# Fitting a nanobody to cytochrome b-c1 complex subunit 7

A histidine looks out from a largely nonpolar helical face on our target, subunit 7 of the cytochrome b-c1 complex from Kluyveromyces lactis. The same site takes in a loop with three consecutive glutamates.

Target sequence: MPQTFTSIAKIGDYILRTPALAKVVVPIAHQFINLSGYRKMGLRFDDLIEEENELAQTALRRLPADESYARIYRIINAHQLSLSHHLLPKDKWTKPEDDIPYLTPYLLEAEAFVKEKEELDNLEVAK

Starting nanobody (VHH): EVQLVESGGGLVQPGRSLTLSCAASGFTSSLYIMGWYRQAPGKQRELVAAIQDDVTIYADSVKGRFTISRDNAKNSIYLQMNSLRPEDTALYYCAAHRIRRGLPLQYWGQGTQVTVSS

Numbering runs sequentially along each chain and follows no antibody scheme. The histidine is target H79, and the glutamates are E50, E51 and E52. At the start, the nanobody's CDR3 reaches both features, CDR2 lies against target Y69, I72 and Y73, and CDR1 extends from the acidic loop to the helix.

Each round mutates the working design, meaning the best one so far. All structures and binding effects here are computed predictions, and none has been measured.

## Round 1: Q106→H

Q106, in CDR3, rests against target H79 and hydrogen-bonds to it. With Q106→H, predicted binding improves, and this becomes the working design.

The histidine gives up the hydrogen bond but touches both H79 and L83, and binder W108 also settles against L83. Broader packing at this end of the helix probably outweighs the lost bond.

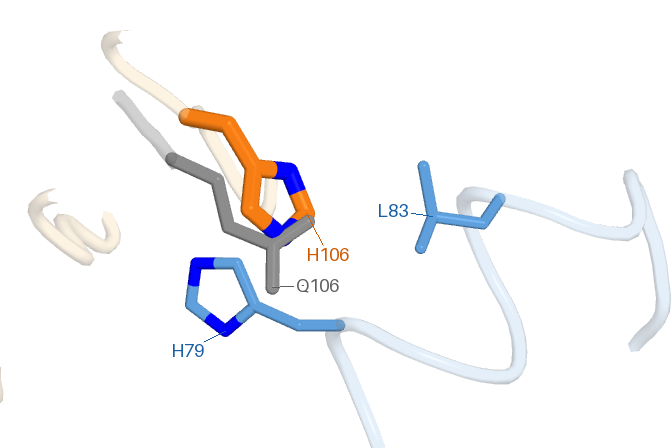
Q106→H, with the old side chain gray, the new one orange, and target H79 and L83 blue. Dashes in these pictures mark polar contacts in a single prediction; only those that persist from model to model count as bonds in the text.

## Round 2: P104→L

P104, in CDR3, nestles among target M41, A78, H79 and S82. Given P104→L, modelled binding stays about level, so the proline stays.

Leucine leaves S82 and picks up target F5 and L43, while binder H106 slips off H79. This looks like an even exchange of packing.

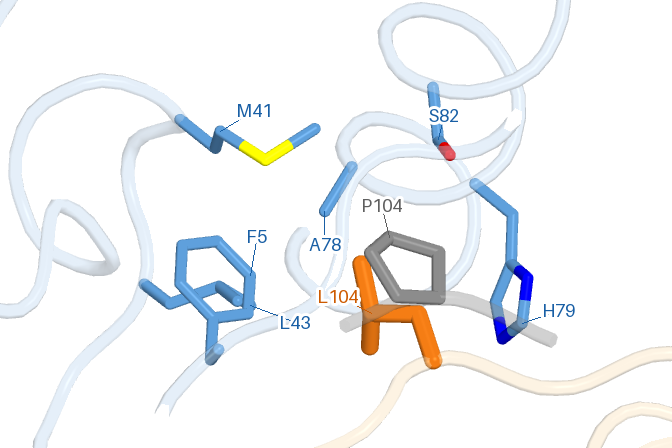
P104→L among target F5, M41, L43, A78, H79 and S82.

## Round 3: I57→M + H97→V

I57, in CDR2, lies on target Y69, I72 and Y73, and H97, in CDR3, on I76 and H79. The variant's predicted affinity is essentially maintained, and neither mutation is kept.

Methionine covers the same residues as isoleucine, whereas valine only grazes target E51 and I75. Binder Y37 now meets H79, which may compensate.

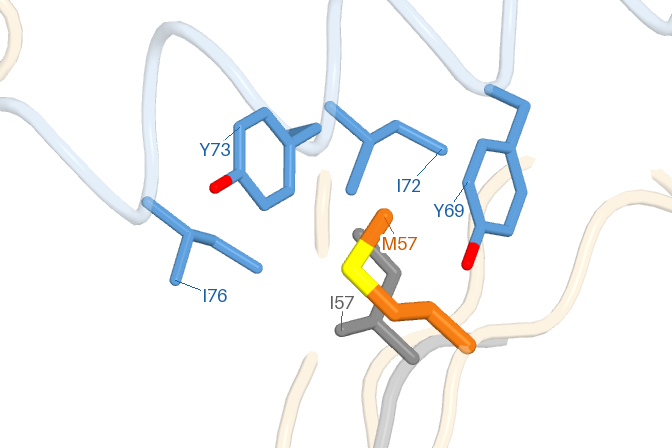
I57→M beside target Y69, I72, Y73 and I76.

## Round 4: L31→V

L31, in CDR1, leans on target Q57. The prediction flags L31→V as probably looser than the working design, and leucine stays.

Valine still reaches Q57 and adds target E51, so the contacts offer no clear explanation.

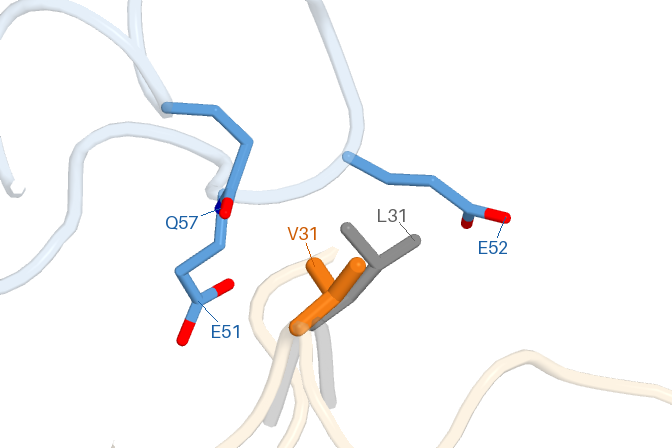
L31→V near target E51, E52 and Q57.

## Round 5: Q52→E + I57→M

In CDR2, Q52 hydrogen-bonds to target R71 and touches I72, while I57 covers Y69, I72 and Y73. According to the structural model, the pair increases binding, and both are carried forward.

Binder E52 forms a salt bridge with R71 while staying against I72, and M57 keeps the isoleucine's partners. Pairing a carboxylate with the arginine is the likeliest source of the gain, although Q52→E is never tested alone.

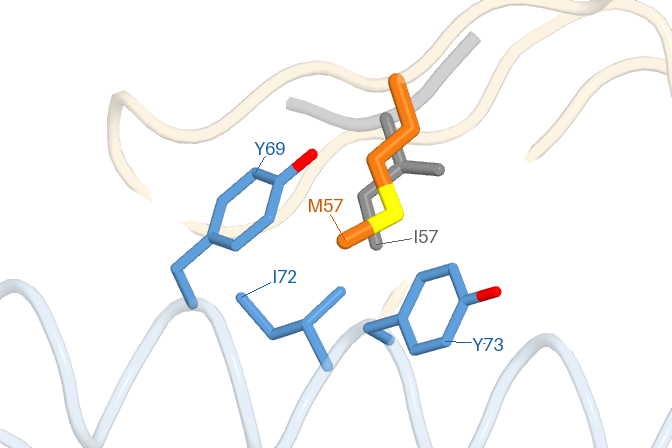
I57→M against target Y69, I72 and Y73.

## Round 6: Y32→G + D53→L + L103→R

Y32, in CDR1, touches and hydrogen-bonds to target E52. Neither D53 in CDR2 nor L103 in CDR3 has a consistent partner. For this binder, the combination is predicted to help binding, and all three enter the working design.

L53 finds target L60 and R61, G32 just brushes E51, and R103 makes no lasting contact. Binder T28 now hydrogen-bonds to target E52, and binder S29 to the backbone of N53. Leucine plausibly adds nonpolar packing while removing the tyrosine lets CDR1 resettle, but their contributions cannot be separated.

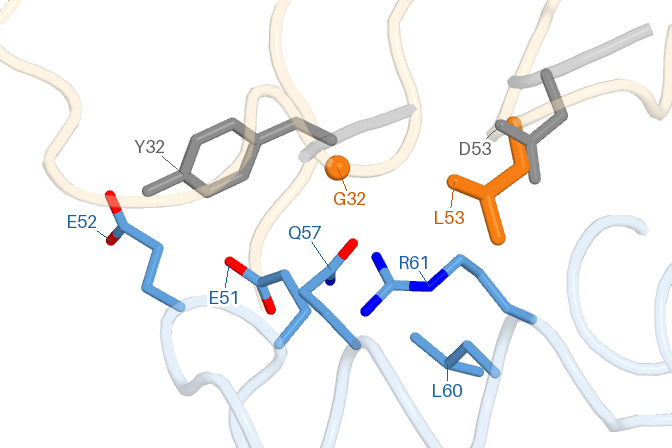
Y32→G + D53→L with target E51, E52, Q57, L60 and R61.

## Round 7: I99→V + R100→K + H106→I

In CDR3, I99 sits against target L43, L48 and I75, R100 forms salt bridges with E50, E51 and E52, and H106 touches H79 and L83. With these mutations, computed binding suffers, and they are dropped.

V99 retains only L48 of its packing partners, though it gains a backbone hydrogen bond to E51. K100 pairs only with target E52, and I106 keeps the histidine's neighbors. These conservative swaps may matter because valine fills less space and lysine cannot span carboxylates as arginine's guanidinium does.

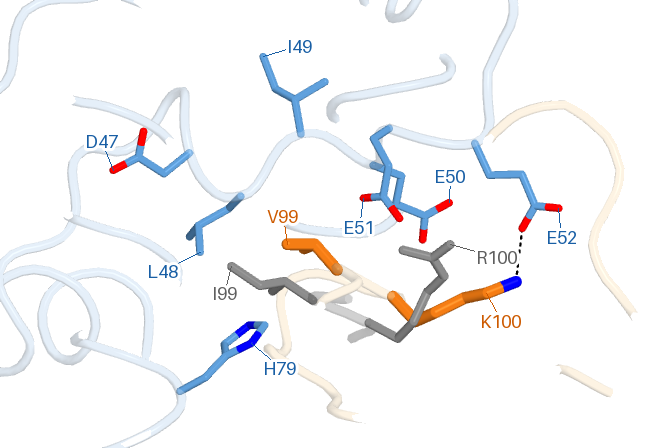
I99→V + R100→K along target D47 through E52, with H79.

## Round 8: H97→Y + R98→Y + R100→H

H97 touches target I76 and H79. Both arginines form salt bridges with the acidic loop, and R98 also makes a backbone hydrogen bond to H79. Given these mutations, predicted binding drops sharply, and the working design stands.

Y97 packs much as histidine does, but Y98 and H100 offer hydrogen bonds to target E52 in place of the salt bridges, and CDR1 loses contacts. Removing positive charge opposite so acidic a loop is the probable cause.

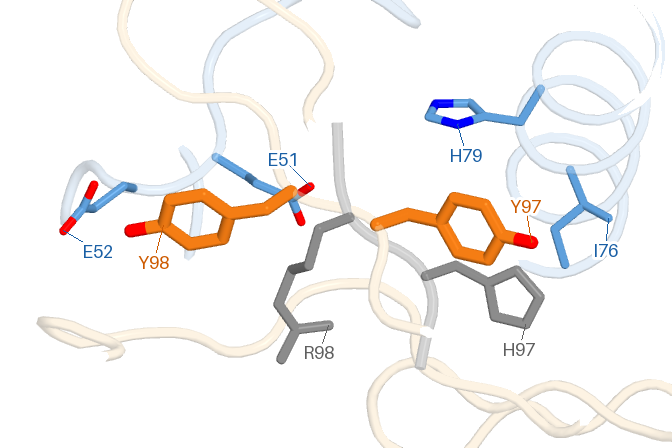
H97→Y + R98→Y facing target E51, E52, I76 and H79.

## Round 9: H97→V + P104→L + H106→D

All three original residues touch target H79, with H97 also on I76, P104 on M41, A78 and S82, and H106 on L83. The variant's expected affinity is roughly maintained, and it is not adopted.

V97 keeps only H79 and L104 keeps A78 and H79, while binder D106 and Y37 hydrogen-bond to that histidine. The new bonds may offset the thinner packing.

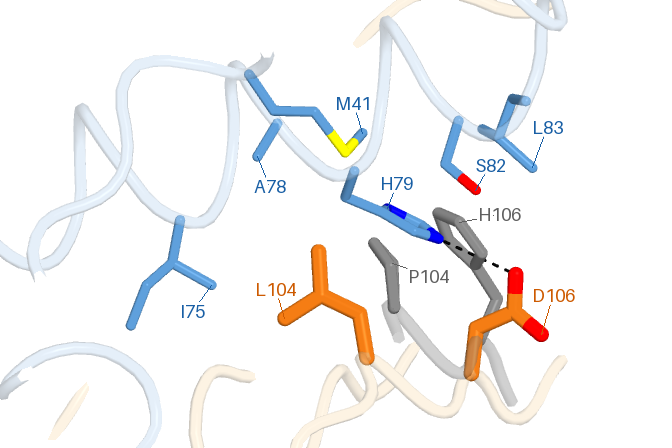
P104→L + H106→D around target M41, A78, H79, S82 and L83.

## Round 10: S30→N + R100→H

S30, in CDR1, hydrogen-bonds to target Q57, and R100 pairs with the acidic loop. This variant is flagged as looser in the prediction and set aside.

N30 touches Q57 without the hydrogen bond, and H100 hardly reaches target E50 and E52. Binder T28 and S29 lose their bonds too. A short, mostly neutral histidine seems a poor substitute for arginine, though the CDR1 change may share the cost.

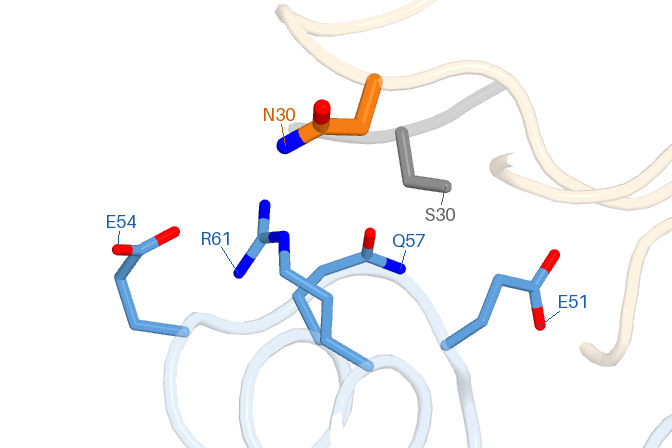
S30→N near target E51, E54, Q57 and R61.

## Round 11: L105→A

L105, in CDR3, hydrogen-bonds to target H79 through its backbone. In the structural model, L105→A leaves binding about the same, so leucine remains.

Alanine makes the same bond, which suggests that the main chain does the work at this position.

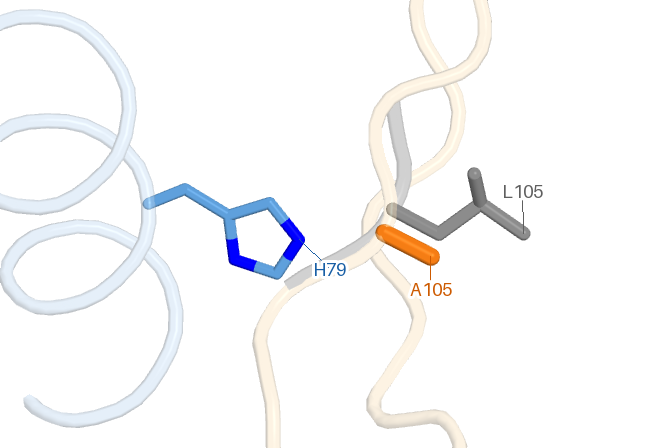
L105→A beside target H79.

## Round 12: S29→T + V55→Y + I99→V

S29 bonds to the backbone of target N53, V55 in CDR2 lies on S68, Y69 and I72, and I99 on L43, L48 and I75. For this nanobody, the set hinders predicted binding and is discarded.

T29 has no stable partner, and neighboring CDR1 hydrogen bonds go too. Y55 adds target A65, while V99 shifts from L43 and I75 toward I49 and E50. Either the disturbed CDR1 or the smaller side chain at 99 could account for the loss.

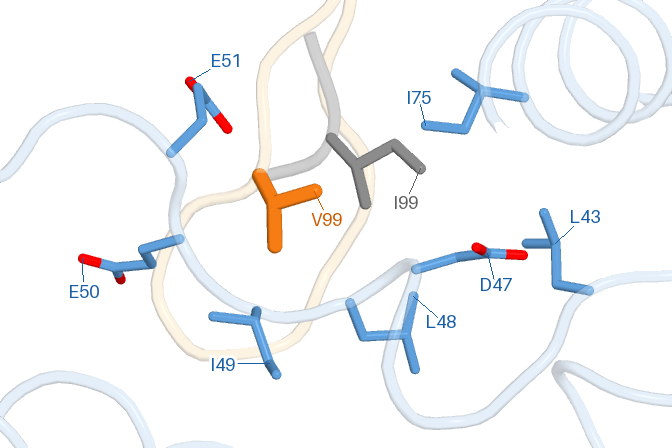
I99→V with target L43, L48, I49, E50, E51 and I75.

## Round 13: P104→E

P104 occupies the patch formed by target M41, A78, H79 and S82. With P104→E, modelled binding suffers badly, and proline is retained.

Glutamate touches and hydrogen-bonds to H79 but abandons the rest. Since leucine is tolerated in round 2, the trouble is probably a charge placed at a mostly nonpolar patch, more than the loss of proline's ring.

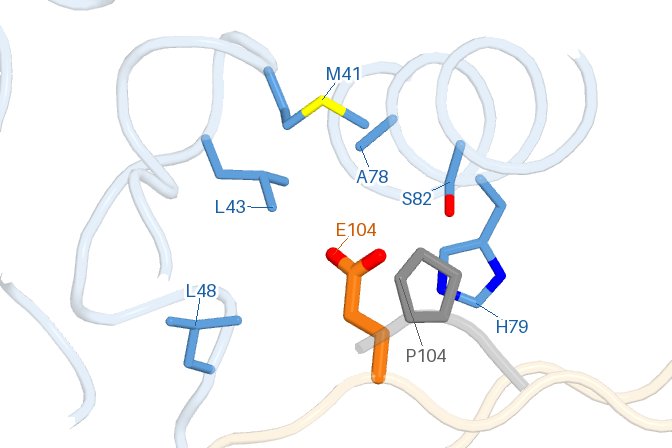
P104→E among target M41, L43, L48, A78, H79 and S82.

## Round 14: L53→D + M57→I + H106→Q

These mutations restore starting residues where L53 touches target L60 and R61, M57 covers Y69, I72 and Y73, and H106 meets H79 and L83. Given the reversions, computed binding drops steeply, and none is kept.

D53 loses hold of the target, Q106 trades L83 for a hydrogen bond to H79, and I57 keeps the same partners. That points to lost packing at 53 and 106, consistent with rounds 1 and 6.

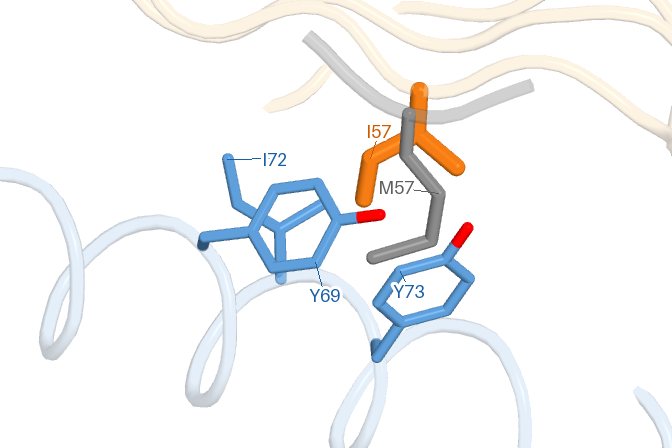
M57→I against target Y69, I72 and Y73.

## Round 15: M57→W

M57 lies across target Y69, I72 and Y73. The tryptophan variant's predicted affinity is more or less maintained, and methionine stays.

W57 moves onto target I76, while binder framework residues Y37 and L47 gain contact with L83 and Q80, respectively. The helix apparently accepts more than one packing arrangement.

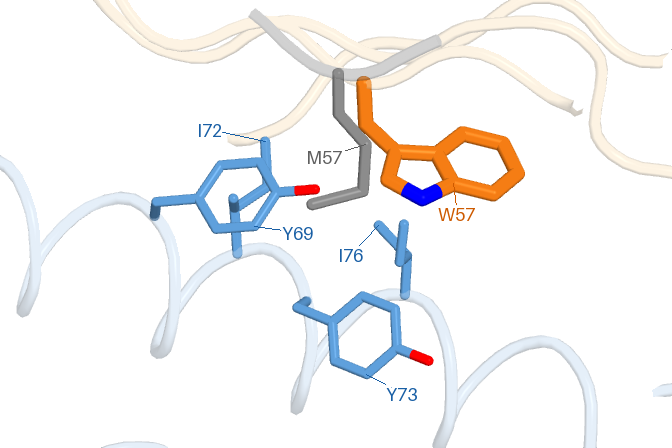
M57→W with target Y69, I72, Y73 and I76.

## Round 16: E52→Q + L53→I + H106→Q

Binder E52 pairs with target R71, L53 rests on L60 and R61, and H106 on H79 and L83. The model flags this set as looser than the working design, which is unchanged.

Q52 hydrogen-bonds to target E51 and R71, but the salt bridge is gone. I53 and Q106 keep their predecessors' packing partners. The missing charge pair is a reasonable suspect, as is glutamine at 106, given round 1.

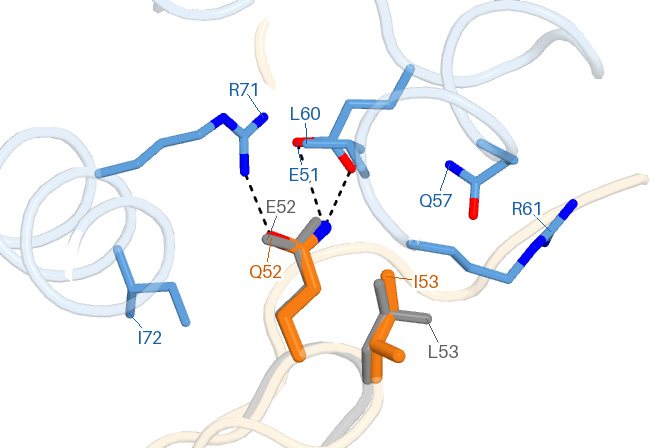
Binder E52→Q + L53→I with target E51, L60, R61, R71 and I72.

## Round 17: H97→L + R103→G + H106→D

H97 and H106 flank target H79, reaching I76 and L83 respectively, while R103 has no regular partner. Here the mutations are expected to hinder binding and are left behind.

L97 keeps only H79, G103 stays out of contact, and D106 merely skims H79 and L83, without the hydrogen bond it makes in round 9. A looser hold around H79 may be responsible, and glycine could also make CDR3 more flexible.

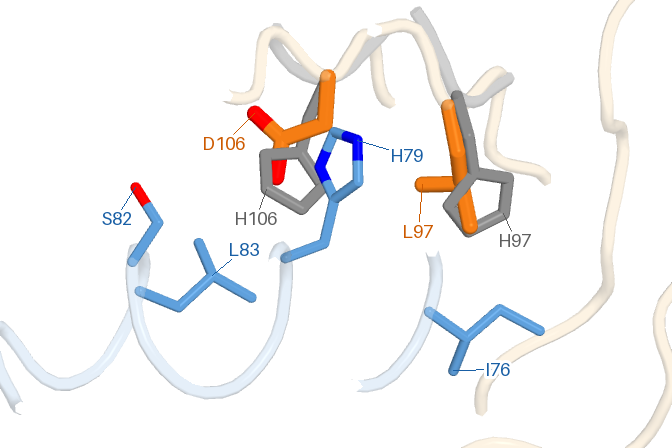
H97→L + H106→D around target I76, H79, S82 and L83.

## Round 18: H97→V + P104→L + L105→Y

H97 and P104 pack around target H79, and the backbone of L105 hydrogen-bonds to it. According to the model, these mutations decrease binding, so the working design holds.

V97 touches only H79, L104 moves to target L48 and I75, and Y105 loses the backbone bond. The first two mutations are tolerated in round 9, so the bulky tyrosine may be displacing the loop, at least in this combination.

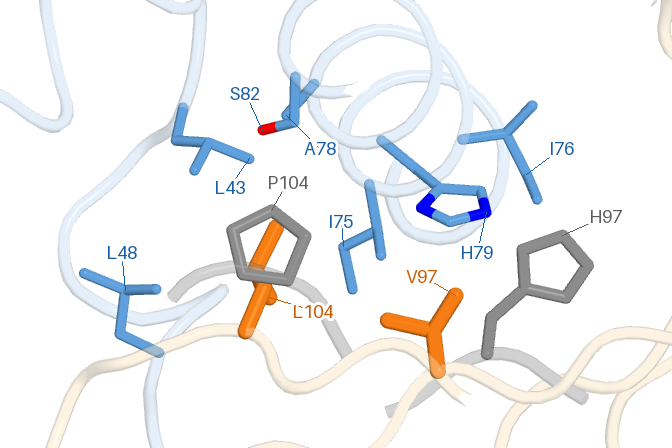
H97→V + P104→L with target L48, I75, I76, A78 and H79.

## Round 19: S29→F + R100→F + H106→D

S29 bonds to the backbone of target N53, R100 pairs with the acidic loop, and H106 touches H79 and L83. With this set, predicted binding suffers heavily, and it is rejected.

F29 lies on target E52 and N53 without the hydrogen bond, F100 scarcely meets E50, and D106 bonds to H79 but leaves L83. Losing the arginine's salt bridges probably contributes: every variant that replaces R100 fares worse, though none changes it alone.

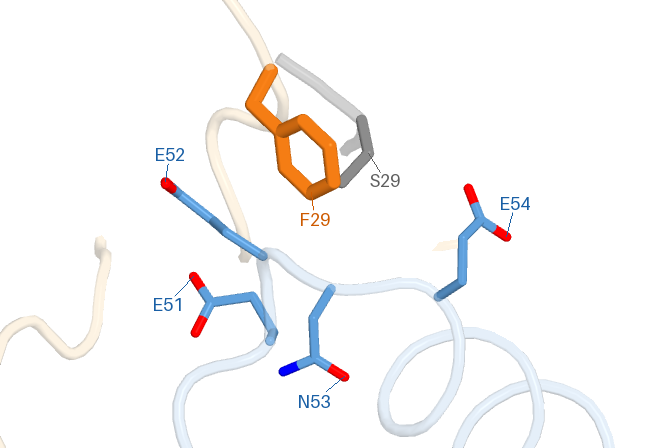
S29→F beside target E51, E52, N53 and E54.

## The best design and what this target wants

The best design is the one from round 6, carrying Y32→G + Q52→E + D53→L + I57→M + L103→R + Q106→H. It is predicted to bind far better than the starting nanobody, with a confidently modelled interface.

Final sequence: EVQLVESGGGLVQPGRSLTLSCAASGFTSSLGIMGWYRQAPGKQRELVAAIELDVTMYADSVKGRFTISRDNAKNSIYLQMNSLRPEDTALYYCAAHRIRRGRPLHYWGQGTQVTVSS

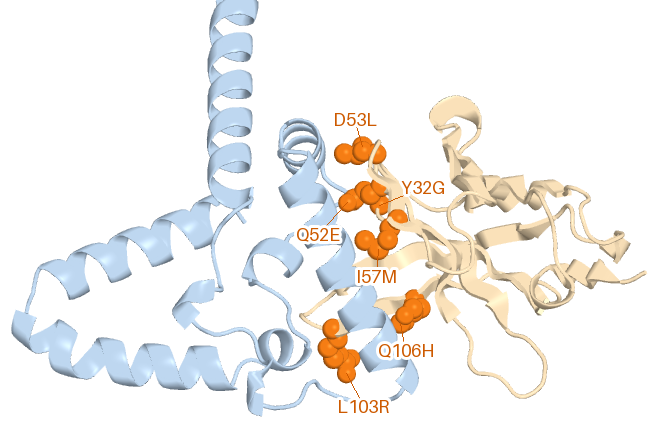
The final complex, with the target pale blue, the binder pale orange, and side chains that differ from the start as orange spheres.

The predictions favor matched charges: arginines at binder 98 and 100 facing target E50, E51 and E52, and a glutamate at binder 52 facing R71. In CDR1, they favor small polar residues at 28 to 30, which hydrogen-bond to target E52, N53 and Q57.

Along the helices they favor nonpolar packing, from binder I33, V55 and M57 around target I72, from L53 on L60 and R61, and from I99 on L43, L48 and I75. Around target H79, they prefer histidine to glutamine at binder 106, a nonpolar residue at 104, and a backbone at 105 placed to hydrogen-bond. There is some latitude, since 57 accepts other hydrophobic side chains, 97 can take valine, and 105 tolerates alanine.

The clearest thing to avoid is glutamate at 104, which alone causes a large predicted loss. On the less direct evidence of combined mutations, the predictions also disfavor replacing the arginines at 98 and 100, shortening I99, returning aspartate to 53, and adding bulk at 29, 30 or 105.